User: The target is a lectin, a carbohydrate-binding protein, from Coccinia grandis.

Target sequence: LNQEKLSSTHFLLFPRAATLTWSDDTRYWSWNPVDFCGYQLEEAQLSRVSWFDCRWTVNTTDLKTNVWYNVFLKVQMGSGASGWNTPLNLELEMPNGSKQASQVVLNDRPRDVWFKLQMGNLMVSDSETCGALRMSLYNHQTNWKMGATLGPLALEA

Starting minibinder: MELEYVTEEQIERIKEILKKKYGADNAEVIQESKKKKYIKVLAKIGDKLYMHKIDKKTFEIDPGKRLN

Backbone model:
Amino acid sequence: LNQEKLSSTHFLLFPRAATLTWSDDTRYWSWNPVDFCGYQLEEAQLSRVSWFDCRWTVNTTDLKTNVWYNVFLKVQMGSGASGWNTPLNLELEMPNGSKQASQVVLNDRPRDVWFKLQMGNLMVSDSETCGALRMSLYNHQTNWKMGATLGPLALEA
Amino acid sequence: MELEYVTEEQIERIKEILKKKYGADNAEVIQESKKKKYIKVLAKIGDKLYMHKIDKKTFEIDPGKRLN
């Protein structure tokens, strides 16, 4: 179980809830057990990939209406992390197709500490915001990316 | 008994299939993973990237998806 509702306004999606390209191949990704509030969950530890692509889908019916949520991903760059000098794309797509998109370069981030990547924000207010919410984190440049760990994606009011 | 990983011989065969499909002098297999029924391949032909599925038994290649 990789999706946790901590309160009416706080959701966590651990990486097993994502579609993470190549994640079933241990040459590319490994899965680190973590204990989170008594739950046995997993972080996704990257060895190496060329095609870096991680996607989440959440149905907005799981969210409280008329409340602003901030959406962020917890990431840690390991001491050996490399290949992150090109932009990492972050996208949040509402059910009606409107999209928040940004880019970040991770190469100079502090190593061996968790940090937040802001993915966007949203409010569920009407029928145009009802349905599938899609969040994406990707870098499709062919250079190899190494040494990052993905923690939870949070939707937090 | 099924091998967990794609062999070097299979990679060379996949390169030949890709060269024939695209009429190209060179094809690269950038990244691959063996799945239950197929090999998933990120291929580079010139400046173009494609994702392909290749049947593990017959080596028939799907139409593929252009990625860039």
């Amino acid at each position: 179980l990789n999706q946790e509702k901590l309160s009416s306004t706080h959701f966590l999606l651990f990486p097993r809830a994502a579609t993470l390209t190549w994640s079933d191949d241990t040459r590319y990704w490994s899965w680190n057990p973590v204990d989170f509030c008594g739950y046995q969950l997993e972080e996704a530890q990257l060895s190496r990939v060329s095609w870096f692509d991680c996607r989440w889908t959440v149905n907005t019916t799981d969210l409280k209406t008329n409340v602003w949520y901030n959406v962020f991903l917890k990431v840690q760059m390991g001491s050996g992390a490399s290949g992150w000098n090109t932009p990492l794309n972050l996208e949040l797509e509402m059910p009606n197709g409107s999209k928040q998109a940004s880019q970040v370069v991770l190469n100079d981030r502090p190593r061996d500490v968790w940090f937040k990547l802001q993915m966007g924000n949203l409010m569920v207010s009407d029928s145009e915001t009802c349905g599938a919410l899609r969040m994406s984190l990707y870098n499709h440049q062919t250079n190899w990316k190494m040494g990052a760990t993905l923690g939870p994606l949070a939707l937090e009011a | 008994m099924e091998l967990e990983y794609v062999t070097e011989e299979q990679i060379e065969r996949i390169k030949e299939i890709l060269k024939k499909k695209y009429g190209a002098d060179n094809a690269e297999v950038i990244q691959e993973s063996k799945k239950k029924k197929y090999i998933k391949v990120l291929a580079k032909i010139g400046d173009k990237l494609y994702m392909h599925k290749i049947d593990k038994k017959t080596f028939e290649i799907d139409p593929g998806k252009r990625l860039n």

Where does the binder sit?

Model: On target loops carrying aromatic W22, Y28, W51 and W144, charged D24, D25 and R27, and polar T26 and T142. Every structure and binding effect discussed here is computed, not measured. Each candidate is built from and compared with the template, the best design so far.

User: What do the binder swaps Q31Y and M51A do?

Model: Q31, on the first strand, nestles among target W22, Y28, V49 and W144, hydrogen-bonding to W22 and the backbone of S50 and W51. Binder M51, on the third strand, touches target W22. Predicted binding is weaker, with no reliable placement. Tyrosine may be too bulky, or alanine too small.

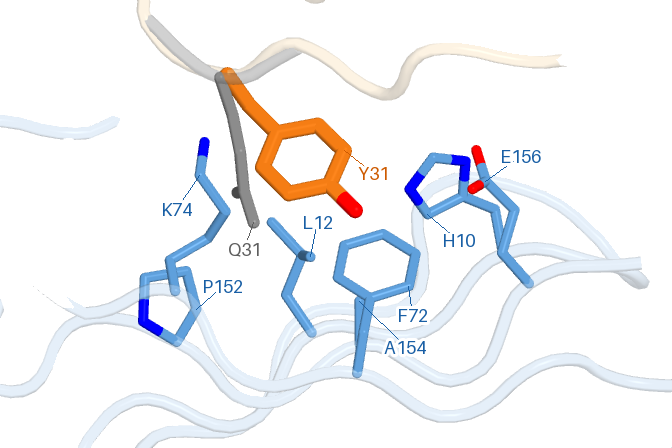
Q31Y is shown near target H10, L12 and F72, with the old side chain gray, the new orange and target residues blue. Only one of the repeated predictions is pictured each time, with dashes for its possible hydrogen bonds; the text counts only contacts that most of the models share.

User: What about I17V, K40E and L42I?

Model: Helix residue I17 has no steady contact. On the second strand, K40 rests against target W22 and L42 against target W51. Predicted binding is improved, making this the template. E40 adds a hydrogen bond to W22, while I42 touches both tryptophans. Binder I30 gains contact with target T142, and Q31 loses its hydrogen bond to W22. Glutamate can accept a bond from the indole NH, and isoleucine may fit the rings better, but no swap is isolated.

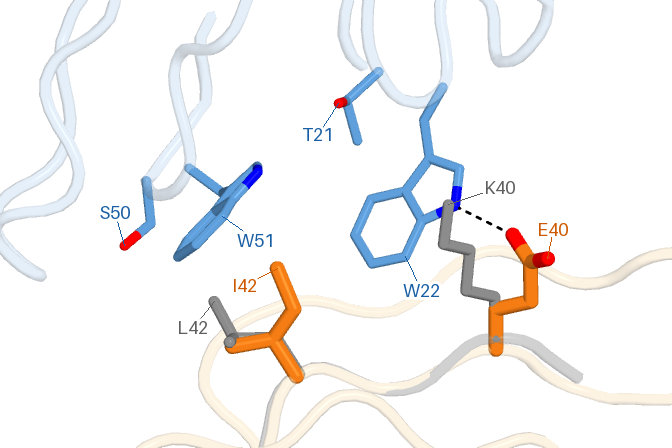
L42I and K40E appear with target W22 and W51.

User: And E8P with A43G?

Model: Neither E8, in the helix, nor A43, on the second strand, steadily touches the target. The candidate outperforms in silico and becomes the template. The new residues make no lasting contact either, so contacts don't explain the gain.

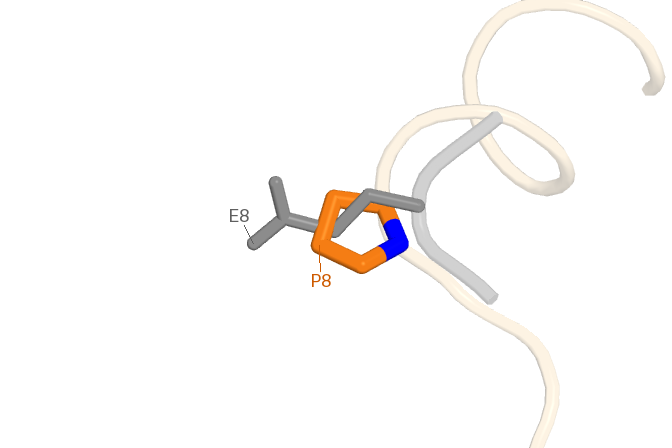
E8P is shown with no target residue nearby.

User: How do Q31V, E40Y and L67T fare?

Model: Q31 bonds to the target backbone, E40 bonds to target W22, and loop residue L67 leans on target W51. Predicted binding is much weaker, and the pose is uncertain. Valine cannot make glutamine's side-chain hydrogen bonds, one possible cause among these swaps.

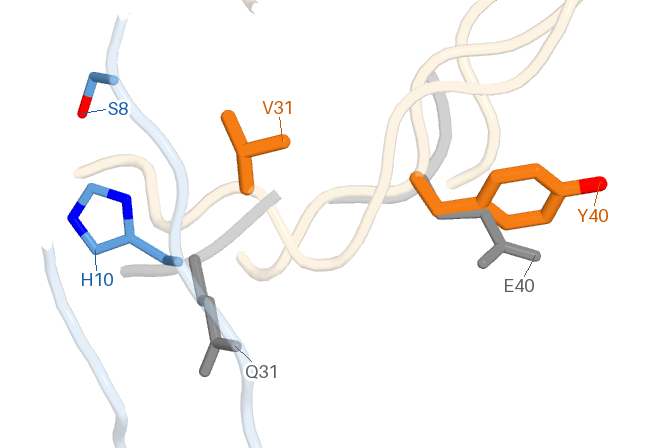
Q31V and E40Y appear with target S8 and H10.

User: What happens with V17I, E40A and I42L?

Model: V17 lacks steady contacts, E40 bonds to target W22, and I42 touches target W22 and W51. The combination is computed to be strongly unfavorable, with no dependable pose. Positions 17 and 42 return to their starting residues, while alanine removes a hydrogen-bond acceptor, plausibly loosening the fit around W22.

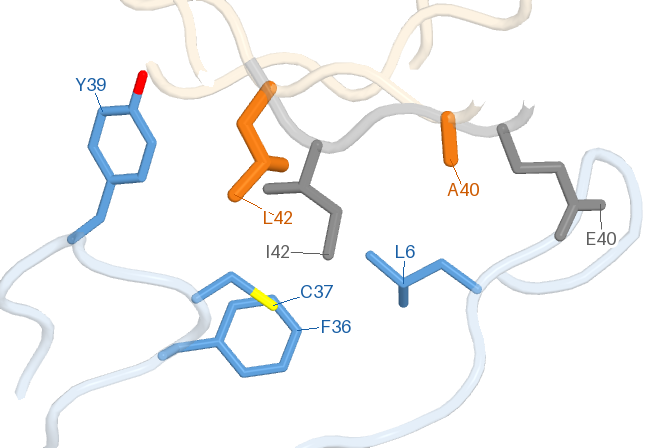
I42L and E40A appear with target L6, F36 and Y39.

User: And R13K with E40A and I42L?

Model: Helix residue R13 has no stable target partner, whereas E40 and I42 both meet target W22. Predicted binding is greatly reduced, again without a convincing placement. The swaps shared with the previous candidate are the likelier cause, though their effects can't be separated.

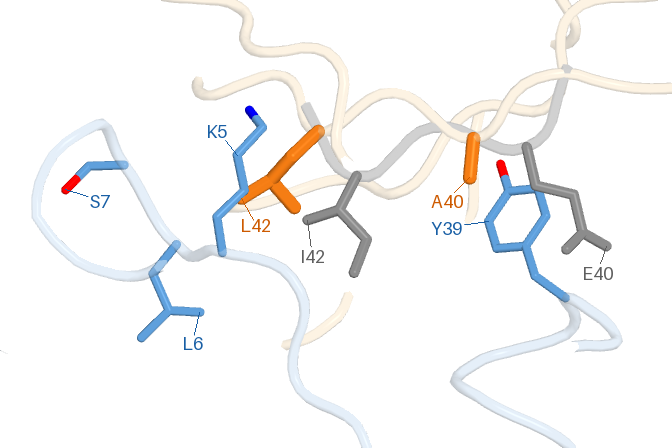
I42L and E40A appear with target K5, L6 and Y39.

User: What does I42V do alone?

Model: I42 lies against target W22 and W51. Predicted binding is far weaker, and no trustworthy pose emerges. Valine keeps isoleucine's branching but is a carbon shorter, suggesting that reach toward the rings matters.

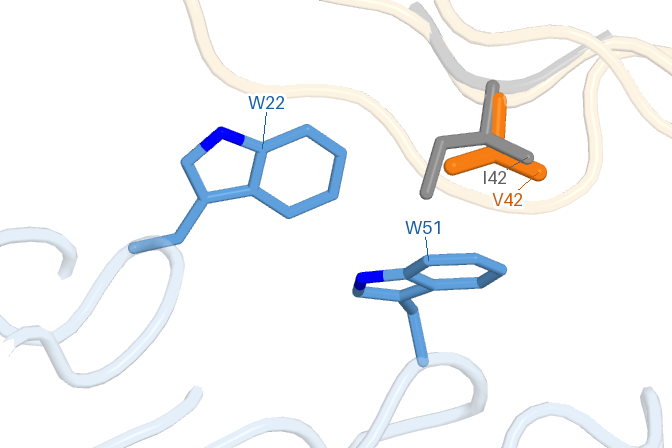
I42V appears with target W22 and W51.

User: How about Q10E?

Model: Q10 sits in the helix without a steady target contact. Predicted binding is slightly stronger, so the swap joins the template. E10 has no partner either, although binder L3 now touches target D25. Any link between the swap and that contact is unclear.

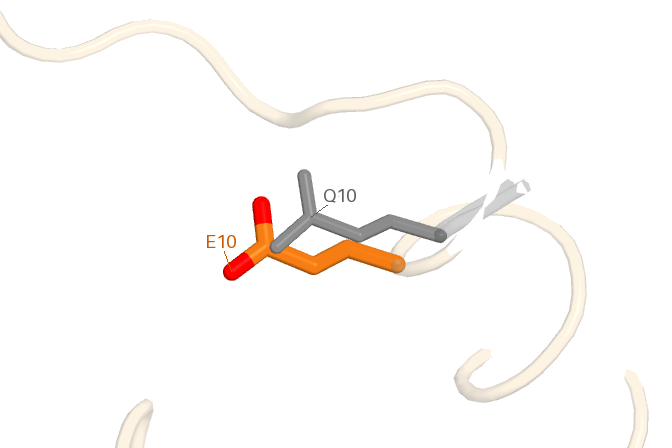
Q10E is shown with no target residue nearby.

User: What about K35V?

Model: Loop residue K35 forms a salt bridge with target D24. The candidate underperforms in silico by a wide margin and cannot be placed reliably. Valine is short and uncharged, so losing the charge pair is a likely reason, though the loop's shape could also change.

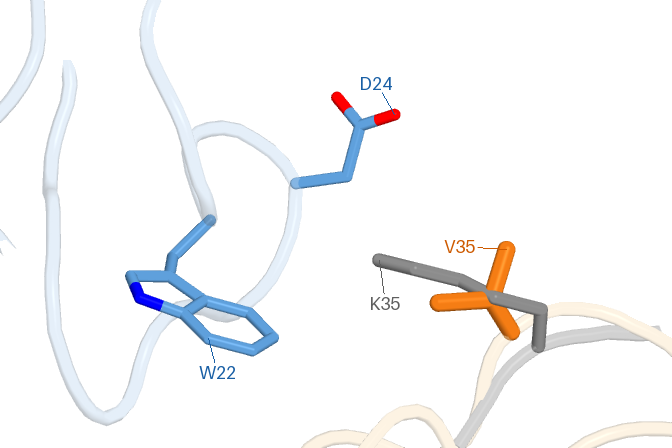
K35V appears with target W22 and D24.

User: And Q31I with L67V?

Model: Q31 bonds to the backbone of target S50 and W51, and L67 touches that same tryptophan. Predicted binding is sharply reduced, leaving the pose unresolved. Isoleucine may leave those backbone groups unsatisfied, and the shorter valine may contribute.

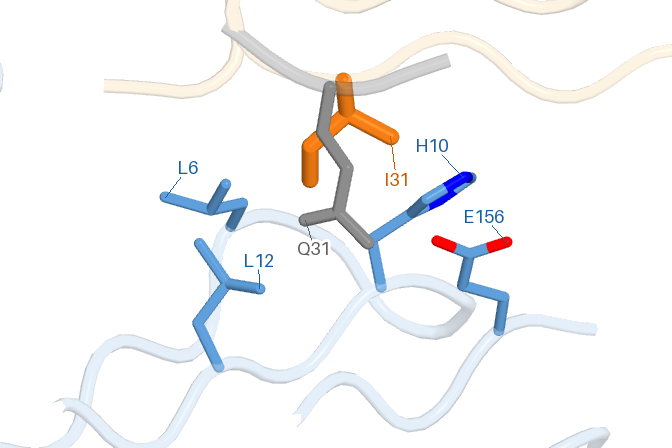
Q31I appears with target L6, H10 and L12.

User: What do E2K, I30L and L49Y do?

Model: Loop residue E2 has no regular contact, while I30 and L49, on the first and third strands, touch target T142. The set is computed to be highly unfavorable. K2 finds no partner. L30 and Y49 keep T142 and add target S50 and W51, respectively. Binder K44 also reaches T142, but Q31 loses target W144. The reshaped side chains may disturb Q31's fit, so extra contacts need not mean better predicted binding.

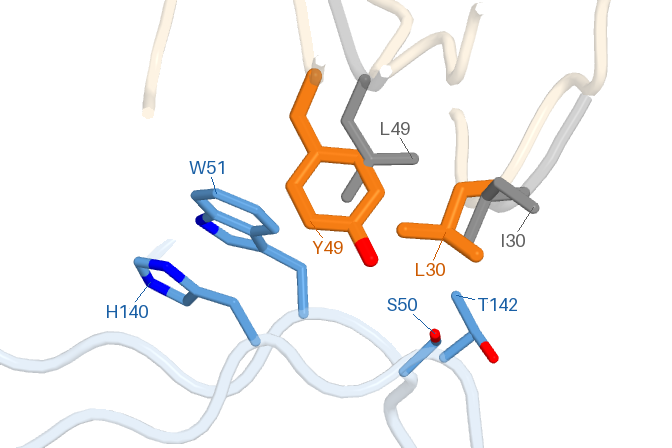
I30L and L49Y appear with target S50, W51 and T142.

User: How do K37D, E40V and I42L fare?

Model: Loop residue K37 lacks a steady partner, E40 bonds to target W22, and I42 contacts target W22 and W51. Predicted binding is much weaker. D37 remains unpaired, V40 touches W22 without the hydrogen bond, and L42 only grazes target W22, S50 and W51. Binder M1 gains target D24 and T26, L3 loses target D25, and E2 approaches target D24. Looser tryptophan packing and repulsion between those nearby acids could both contribute.

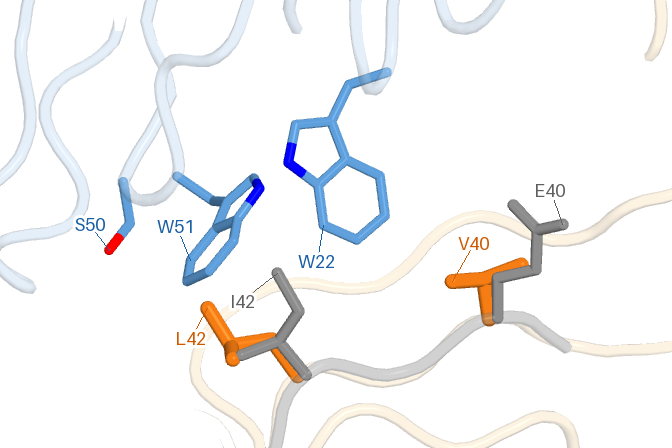
I42L and E40V appear with target W22, S50 and W51.

User: What about Q31I and K35I?

Model: Q31 bonds to the target backbone, and K35 pairs with target D24. This candidate heavily underperforms in silico, with no credible placement. Isoleucine's side chain can supply neither polar interaction, so either loss might be responsible.

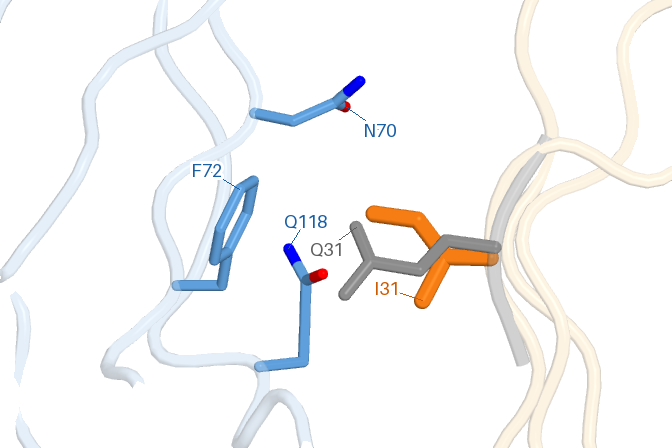
Q31I appears with target N70, F72 and Q118.

User: And Y5L, Q31W and E40I?

Model: Loop residue Y5 hydrogen-bonds to target T26 and lies against R27. Q31 sits among the target's aromatic rings, and E40 bonds to target W22. Predicted binding is greatly reduced, and the pose is unreliable. Leucine and isoleucine remove hydrogen-bonding groups, and tryptophan may crowd position 31, but the individual effects are unknown.

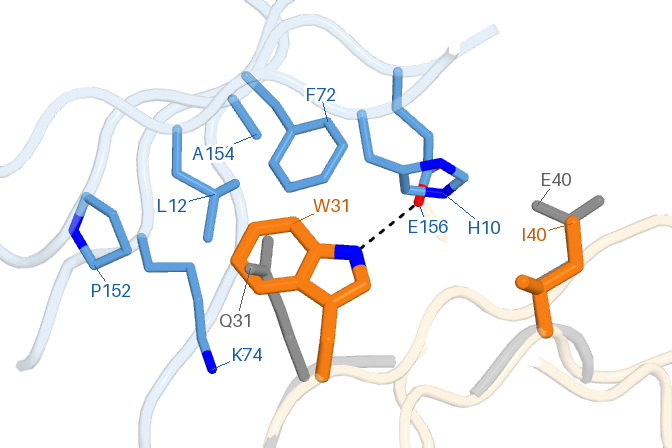
Q31W and E40I appear with target H10, L12 and F72.

User: Which design is best overall?

Model: The template carrying E8P, Q10E, I17V, K40E, L42I and A43G. Its predicted binding is far stronger than the starting design's, with moderate confidence in the modelled interface.

Final sequence: MELEYVTPEEIERIKEVLKKKYGADNAEVIQESKKKKYIEVIGKIGDKLYMHKIDKKTFEIDPGKRLN

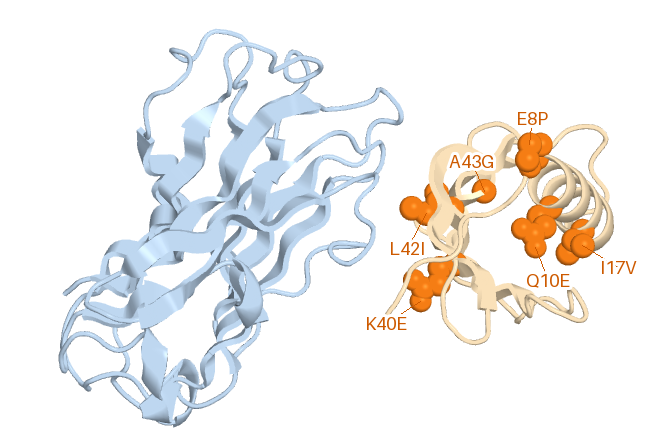
The final complex shows the target pale blue, the binder pale orange and side chains changed from the start as orange spheres.

User: What does this target want from a binder?

Model: The predictions favor close packing on its tryptophans, combined with well-placed polar groups. That means glutamine at binder position 31, reaching the backbone of target S50 and W51, glutamate at 40, bonding to target W22, and isoleucine at 42, spanning W22 and W51. Hydrophobic binder residues M51 and L67 flank those rings, while I30 and L49 cover target T142.

Along the target's charged loop, the predictions favor lysine at binder position 35, opposite D24. Binder E32 pairs with target R27, S33 bonds to target D25, and Y5 to target T26, though none of these three is tested alone.

The clearest swaps to avoid are I42V and K35V, each sharply reducing predicted binding by itself. Replacing Q31 or E40 with hydrophobic or aromatic residues, or reshaping positions 30 and 49, also looks unfavorable, but that evidence comes only from combined swaps.